Interviewer: The target is a TfoX N-terminal domain-containing protein from a Gemmatimonadota bacterium, possibly just one domain of it: MGFLCLRVEEQFFATCDHRTGELMVKLPRERVQELIDGGSAHPFAPSGQVFREWALVPERDEQRWAGLMAEARSFMEGT

The starting antibody Fv, numbered sequentially along its heavy (H:) and light (L:) chains, is: VH: EVQLVESGGGLVQPGGSLRLSCAASGFTLSKFFLSWVRQAPGKGLEWVSVIDDEEDIAYADSVKGRFTISRHNSKNTLYLQMNSLRAEDTAVYYCARLQFDGAVWGQGTTVTVSS VL: DIVMTQSPSFLSASVGDRVTITCRASQGVSSLFLAWYQQKPGKAPKLLIYAADNLESGVPSRFSGSGSGTEFTLTISSLQPEDFATYYCQQYSFTPPITFGQGTKLEIK

Structure prediction before any mutation:
């Protein structure tokens, strides 16, 4: 199986598919904006409405993904 | 046990309004993506609206400007305010918690828009 | 917007048959965000397959999913009488956030 779904108390905060190289991760809105402005993530903007605490990271990078997932876990556990 | 229970459906005239409720139990509703999905008689499933924990909201084009999704956190309840109803809004309306690796659906509540 | 098109729209088959239903997306969809549902008359949809090929707990092993990109399939390896239902594929990643295929009604001969 080539994907993961990570949760804190049933609320997922990250999901990735190792087969396609995509990561979706929940982060503070300012951090999401930093990643988008820096060119390393895309906004999650269904129907044109931006969901401010979600980032789409299209390029596989295991170290970057691990770091982002750790940030997301910390955010979920008690910002 | 995780459950969603819809209510508030009924018969309403075109141009009328109706408010649907979806009571959640077994989880904190305000921490998840929550959706309304509808199904017209004999037709397929049509997504209507979604709200996340930050209250970022999206609507299907067919309902924008007429429907409003909201929630009441202390009641653990999701709402759909439907205004300017049309015959094509006639459907069973489902409340759903749709996640990448799981789904919870309510039983549905029926809205009939007819003169 | 992503359009999900199922084929066939209607299928009649016998108990014991192998049945394949196809879902095609108008543009690429991550298999992470692709699900299959079964719906029986008068009931809410039931999740069968998530992330394109993962079987939901409690779903019989005769159901399986496959595919990636723009084409996904649901297979029932040996059709049973209780499999009479309508089947939907669903994506929920991007634009719009949730899209269902138009459905495939499966009738047992």
């Amino acid at each position: 199986m080539g994907f993961l779904c990570l949760r804190v108390e049933e609320q997922f905060f990250a999901t990735c598919d190792h087969r396609t190289g995509e990561l979706m991760v929940k982060l503070p809105r300012e951090r999401v904006q930093e990643l988008i402005d820096g060119g390393s993530a895309h906004p999650f903007a269904p129907s044109g409405q931006v969901f401010r605490e979600w980032a789409l990271v299209p390029e596989r990078d295991e170290q970057r993904w691990a770091g982002l997932m750790a940030e997301a876990r910390s955010f979920m556990e008690g910002t | 046990e995780v459950q969603l229970v819809e209510s508030g459906g009924g018969l309403v005239q075109p141009g009328g309004s109706l408010r649907l409720s979806c009571a959640a139990s077994g989880f904190t509703l305000s921490k998840f993506f929550l959706s309304w999905v509808r199904q017209a008689p004999g037709k397929g499933l049509e997504w209507v609206s979604v709200i996340d924990d930050e209250e970022d909201i999206a609507y299907a084009d067919s309902v924008k400007g007429r429907f409003t999704i909201s929630r009441h956190n202390s009641k653990n309840t999701l709402y759909l305010q439907m205004n300017s109803l049309r015959a094509e809004d006639t459907a069973v309306y489902y409340c759903a918690r749709l996640q990448f690796d799981g789904a919870v659906w309510g039983q549905g509540t029926t809205v009939t828009v007819s003169s | 917007d992503i359009v999900m098109t199922q084929s066939p729209s209607f299928l009649s088959a016998s108990v014991g048959d192998r049945v394949t239903i196809t879902c095609r997306a108008s543009q690429g969809v991550s298999s992470l965000f692709l699900a299959w549902y079964q719906q029986k008359p008068g009931k809410a949809p039931k999740l069968l397959i998530y992330a394109a090929d993962n079987l939901e707990s409690g779903v019989p092993s005769r159901f399986s999913g496959s595919g990636s990109g723009t084409e996904f399939t649901l297979t029932i390896s040996s059709l049973q009488p209780e499999d009479f239902a309508t089947y939907y594929c669903q994506q929920y990643s991007f634009t719009p956030p949730i899209t269902f295929g138009q459905g495939t009604k499966l009738e047992i001969k």

Designer: All structures and effects here come from computation, not from experiment.

Interviewer: Does the first trial, H:I57→D with L:L32→F, hurt binding?

Designer: Yes, predicted binding falls sharply. H:I57 only grazes the target, while L:L32 rests against target F3 and C16. A phenyl ring may crowd that spot, but the variant has no reliable pose to show which mutation matters.

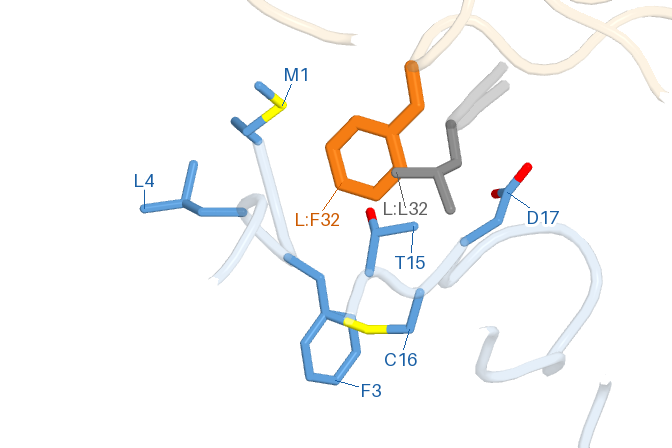
L:L32→F near target F3, T15 and C16, with the old side chain gray, the new one orange and target residues blue. These views use one predicted model apiece and draw its polar contacts as dashes; the discussion ignores those that don't recur across predictions.

Interviewer: Is the binder improved by H:D52→I with H:E54→R?

Designer: It appears not; predicted binding is far worse. H:D52 lies against target F51, and H:E54 forms a salt bridge with target R29. Arginine would turn that attraction into repulsion, though the new pose is too uncertain to confirm this.

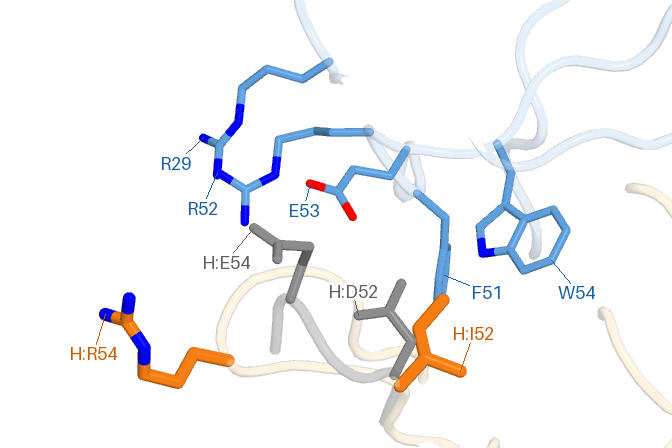
H:D52→I and H:E54→R, overlaid on the earlier pose, near target R29, F51 and E53.

Interviewer: Does binding get worse or better with H:D53→L and L:S30→G?

Designer: Much worse, the prediction says, with no dependable pose. H:D53 hydrogen-bonds to target Q11 and pairs with K26's positive charge, while L:S30 hydrogen-bonds to target E22. Neither replacement has a side chain capable of those bonds.

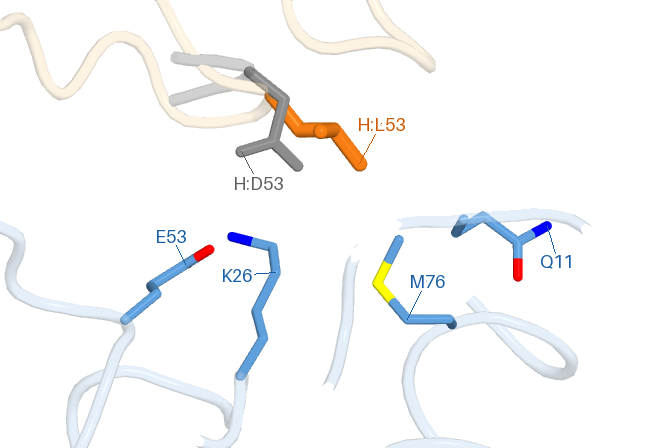
H:D53→L beside target Q11, K26 and E53.

Interviewer: Should the variant with L:D53→E and L:S93→L bind worse than the current lead?

Designer: No, it is predicted to bind about the same. Glutamate keeps the salt bridge to target R19. Leucine reaches target F44, where serine had no steady contact, yet the pair brings no clear gain. The starting design remains the current lead.

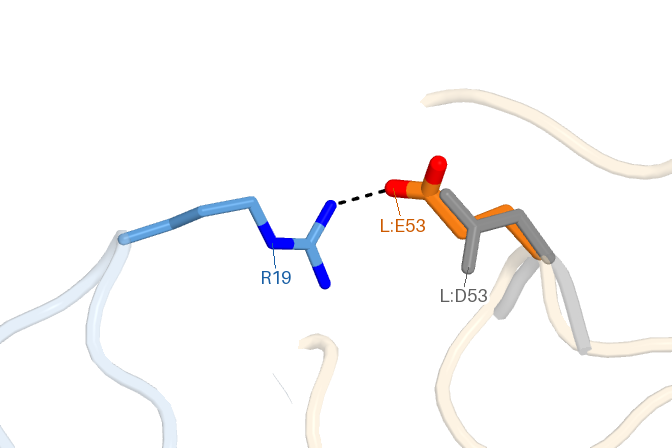
L:D53→E beside target R19.

Interviewer: Do H:F100→S and L:A51→M hurt binding?

Designer: Yes, badly, in the prediction, and the pose becomes uncertain. H:F100, in CDR-H3, covers target F12, T15 and M24, a largely nonpolar patch that serine is probably too small and polar to fill. Methionine also adds bulk where L:A51 meets target F3.

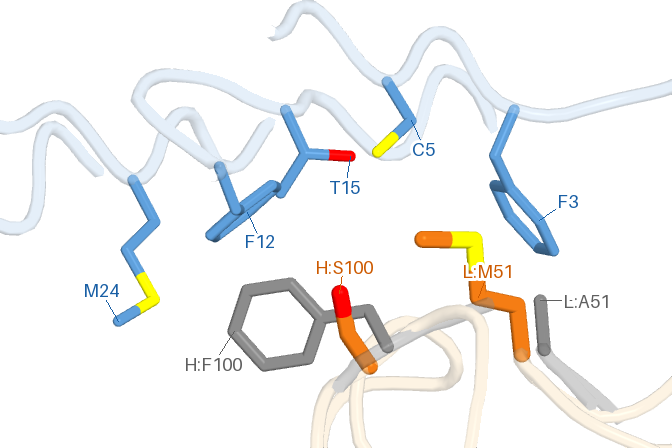
H:F100→S and L:A51→M near target F3, F12, T15 and M24.

Interviewer: Is the binder improved by H:F33→M with H:F100→T?

Designer: It appears not; predicted binding worsens. H:F33 nestles against the target's aromatic cluster of F44, F51 and W54. With H:F100 also replaced, two flat packing surfaces go at once, a plausible cause, though no trustworthy pose emerges.

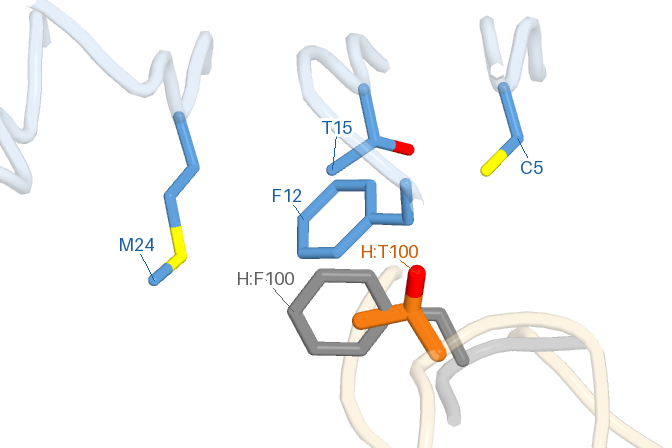
H:F100→T near target C5, F12, T15 and M24.

Interviewer: Is binding worse or better with H:F100→L and L:S93→T?

Designer: Most likely far worse, and the model cannot place the binder with confidence. L:S93 has no steady contact to lose, so suspicion falls on H:F100. Leucine is hydrophobic too, which suggests that the patch around target F12 and M24 needs the ring's size and shape.

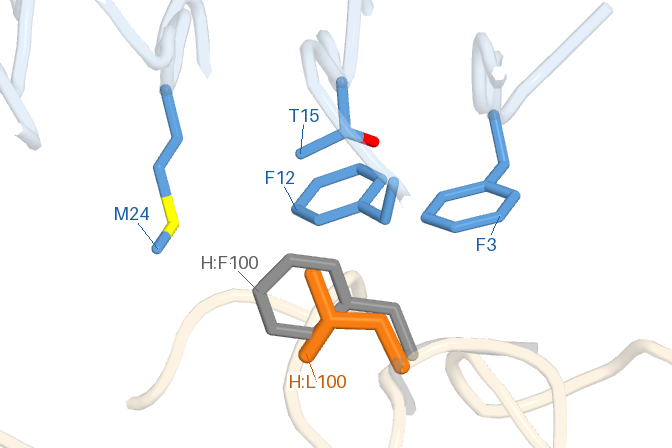
H:F100→L near target F3, F12, T15 and M24.

Interviewer: Should H:F33→S with L:S31→E bind worse than the current lead?

Designer: Yes, far worse by prediction. Serine removes the ring facing the target's aromatic cluster. L:S31 only brushes target D17, R19 and T20, where glutamate would meet both kinds of charge. Without a reliable pose, its role is unclear.

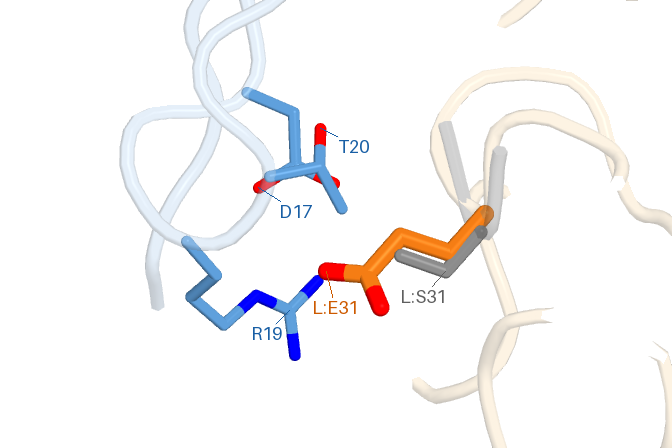
L:S31→E, overlaid on the earlier pose, near target D17, R19 and T20.

Interviewer: Do H:D52→L and L:A51→F hurt binding?

Designer: Yes, the predicted loss is large, with no settled pose. The original residues are small and sit against target F51 and F3, respectively. Extra hydrophobic bulk might seem to suit those rings, but there may be no room for it.

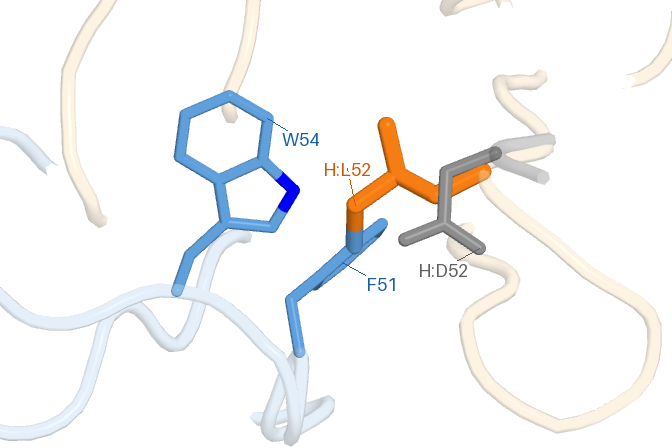
H:D52→L near target F51 and W54.

Interviewer: Is the binder improved by H:D56→S with H:A58→G?

Designer: It appears not; computed binding is far worse and the pose uncertain. H:D56 holds target R52 through a salt bridge and a hydrogen bond to its backbone, and both binder residues touch target F51. Serine loses the charge, while glycine loses a methyl group and may loosen CDR-H2.

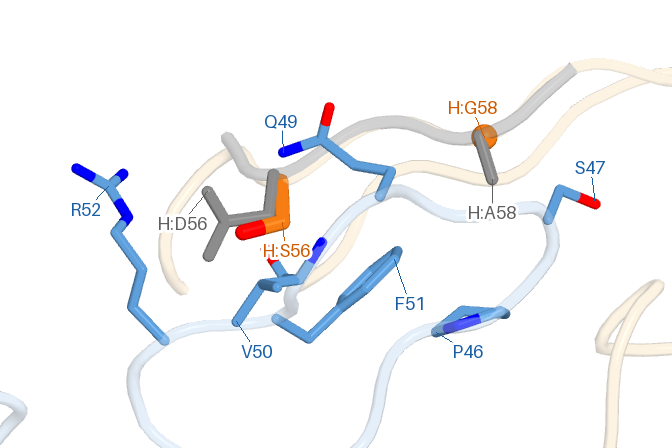
H:D56→S and H:A58→G, overlaid on the earlier pose, near target P46, F51 and R52.

Interviewer: Does binding get worse or better with H:F33→W and H:Y59→T?

Designer: Much better, most likely, and this becomes the current lead. Tryptophan meets the same target F44, F51 and W54, probably filling the cluster more fully with its larger ring system. H:T59 gives up tyrosine's faint touch on target S47. Elsewhere, H:T28 gains hydrogen bonds to target E10, while the H:K31 hydrogen bond to Q11 and the H:E54 salt bridge to R29 disappear. Tryptophan is the likelier cause, but the mutations are not tested separately.

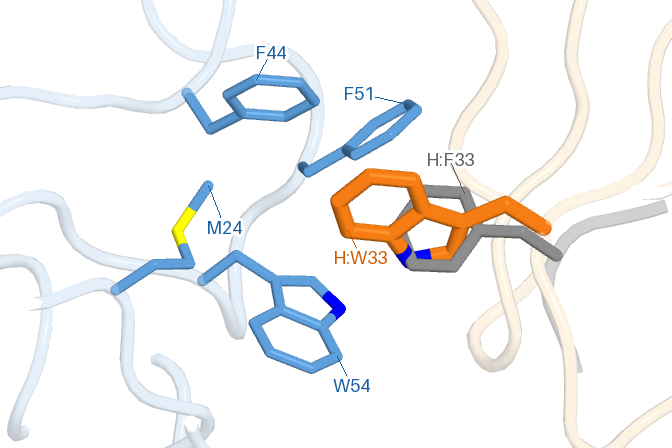
H:F33→W among target M24, F44, F51 and W54.

Interviewer: Should H:V50→T with L:P96→F bind worse than the current lead?

Designer: Yes, it is expected to bind far worse, and no convincing pose forms. Threonine puts a hydroxyl where H:V50 makes nonpolar contact with target F51. L:P96 just skims target P46, and phenylalanine may be too large there.

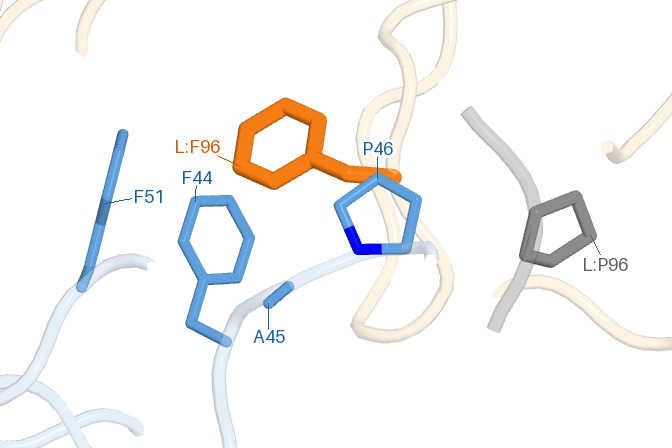
L:P96→F, overlaid on the earlier pose, near target F44, A45, P46 and F51.

Interviewer: Do H:E54→S and L:P96→S hurt binding?

Designer: No, they help in the prediction, and both join the current lead. H:E54 sits against target E53, two negative charges together. Serine removes that repulsion and hydrogen-bonds to target E53 and K26, so a small, neutral polar group seems to suit this mixed-charge spot. L:S96 only grazes target P46 and S47, though its contribution cannot be separated.

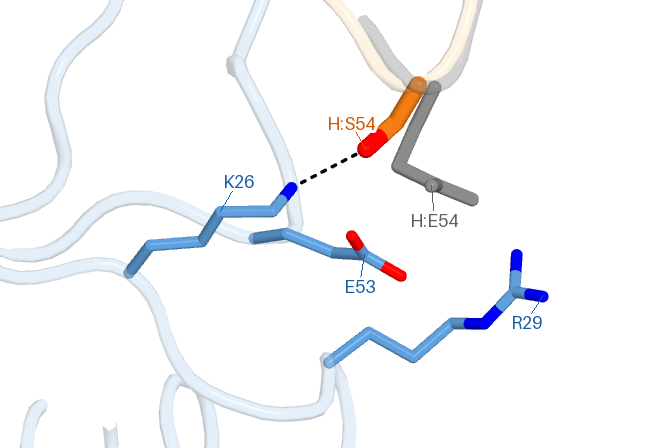
H:E54→S near target K26, R29 and E53.

Interviewer: Is the binder improved by H:Q99→E with L:L32→I?

Designer: It appears not; predicted binding worsens. H:E99 trades packing on target F12 for a salt bridge to R7. L:I32 keeps target F3 but swaps T15 and C16 for D17, and H:T28 loses its bonds to target E10. The new charge pair apparently fails to offset the losses.

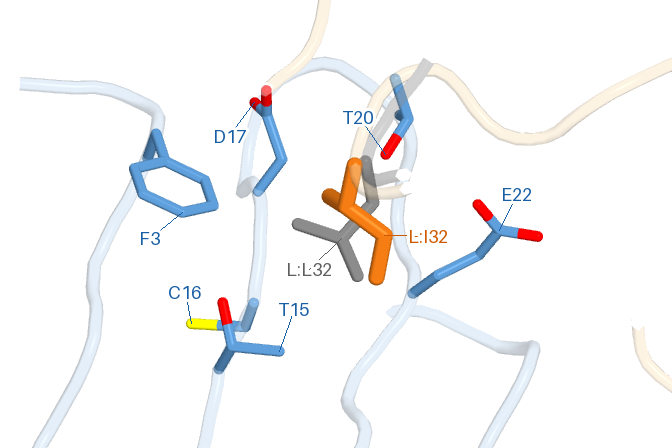
L:L32→I near target F3, T15, C16 and D17.

Interviewer: Is binding worse or better with H:I57→T and L:L32→I?

Designer: Worse, most likely. H:T57, like the isoleucine, hardly reaches the target. L:I32 again lets go of target T15 and C16, and the H:T28 bonds vanish again. The repeat suggests that leucine's shape fits better than isoleucine's, which branches nearer the backbone.

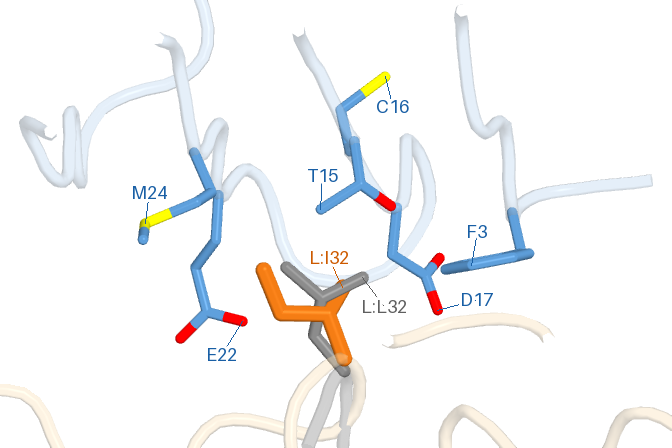
L:L32→I near target F3, T15, C16, D17 and E22.

Interviewer: Should H:D53→G with L:P97→M bind worse than the current lead?

Designer: Yes, far worse in the model. Glycine forfeits the salt bridge to target K26 and hydrogen bonds to Q11 and W54. Methionine packs against target P46, where proline only brushed S47, but the pose shifts and CDR-H1 loses bonds to target E9 and E10. H:D53 looks like an anchor.

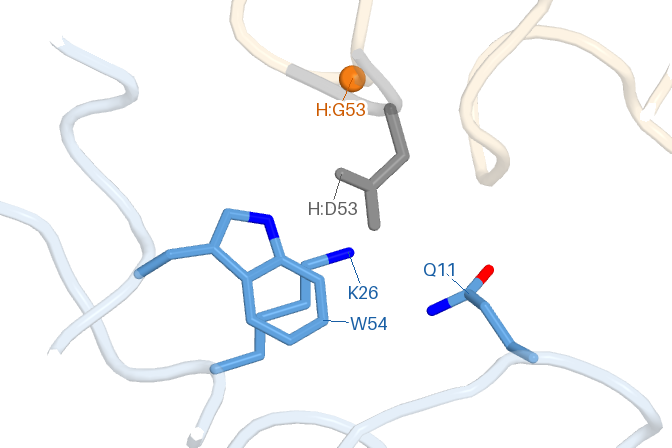
H:D53→G near target Q11, K26 and W54.

Interviewer: Do H:W33→V and H:D52→G hurt binding?

Designer: Yes, predicted binding drops steeply. Valine loses target F44 and W54, and both new residues make only glancing contact with F51. Shrinking them together probably leaves a hollow beside the aromatic cluster.

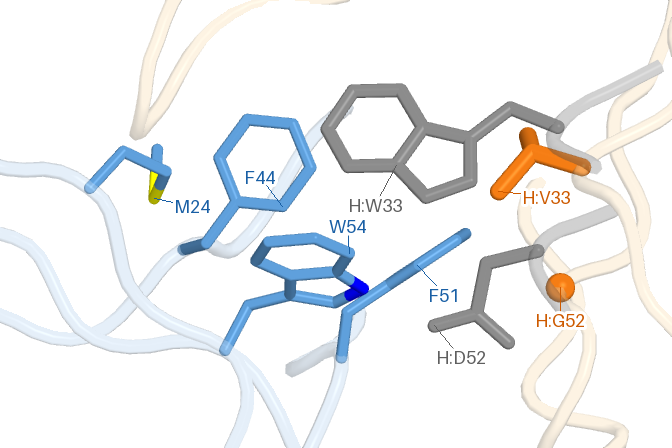
H:W33→V and H:D52→G near target F44, F51 and W54.

Interviewer: Is the binder improved by H:F32→D with H:D53→E?

Designer: It appears not; predicted binding is far worse. H:F32 lies against target E10 and F12, whereas aspartate makes no steady contact, perhaps repelled by E10. H:E53 keeps the bonds to target K26 and W54 but loses Q11, so the charge alone may not suffice.

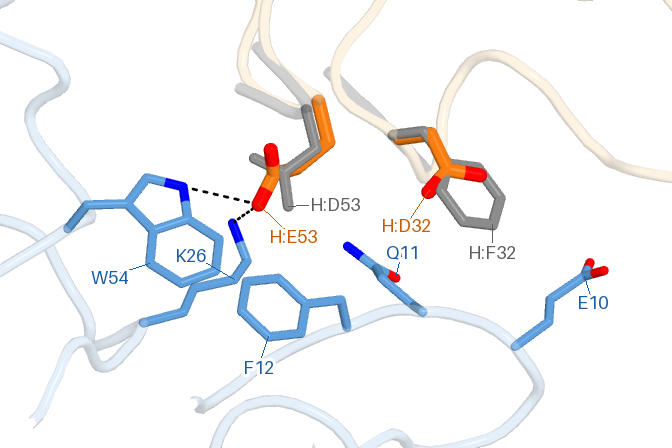
H:F32→D and H:D53→E near target E10, Q11, F12, K26 and W54.

Interviewer: Which design comes out best overall?

Designer: The one carrying H:F33→W, H:Y59→T, H:E54→S and L:P96→S. It has a confidently modelled interface and is predicted to bind far better than the start: VH: EVQLVESGGGLVQPGGSLRLSCAASGFTLSKFWLSWVRQAPGKGLEWVSVIDDSEDIATADSVKGRFTISRHNSKNTLYLQMNSLRAEDTAVYYCARLQFDGAVWGQGTTVTVSS VL: DIVMTQSPSFLSASVGDRVTITCRASQGVSSLFLAWYQQKPGKAPKLLIYAADNLESGVPSRFSGSGSGTEFTLTISSLQPEDFATYYCQQYSFTSPITFGQGTKLEIK

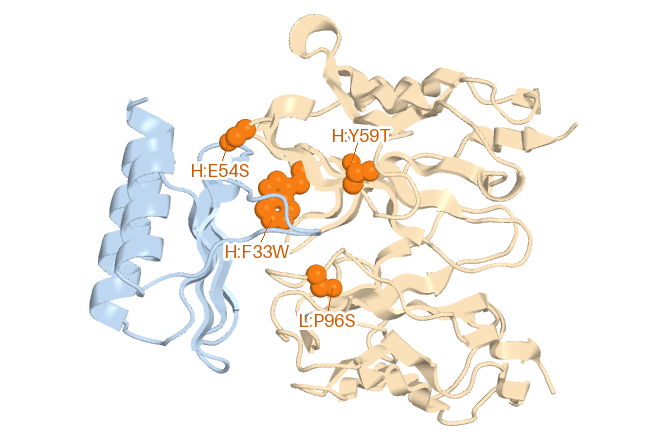
The final complex, with the target pale blue, the binder pale orange and side chains that differ from the start as orange spheres.

Interviewer: What does this target want from a binder?

Designer: Mutations come in pairs, so preferences at single positions are inferences. The predictions favor large aromatics on two patches: tryptophan at H:33 against target F44, F51 and W54, and phenylalanine at H:100 against target F12, T15 and M24. H:F32 and L:L32 add packing on target F12 and F3, respectively.

Around these, they favor aspartates at H:53 and H:56 facing target K26 and R52, a small neutral polar residue at H:54 beside target E53, and either acidic residue at L:53 for target R19.

They disfavor shrinking the aromatics, stripping the H:53 and H:56 charges, replacing H:D52 with a hydrophobic residue or glycine, and adding bulk at L:32, L:51 or L:96.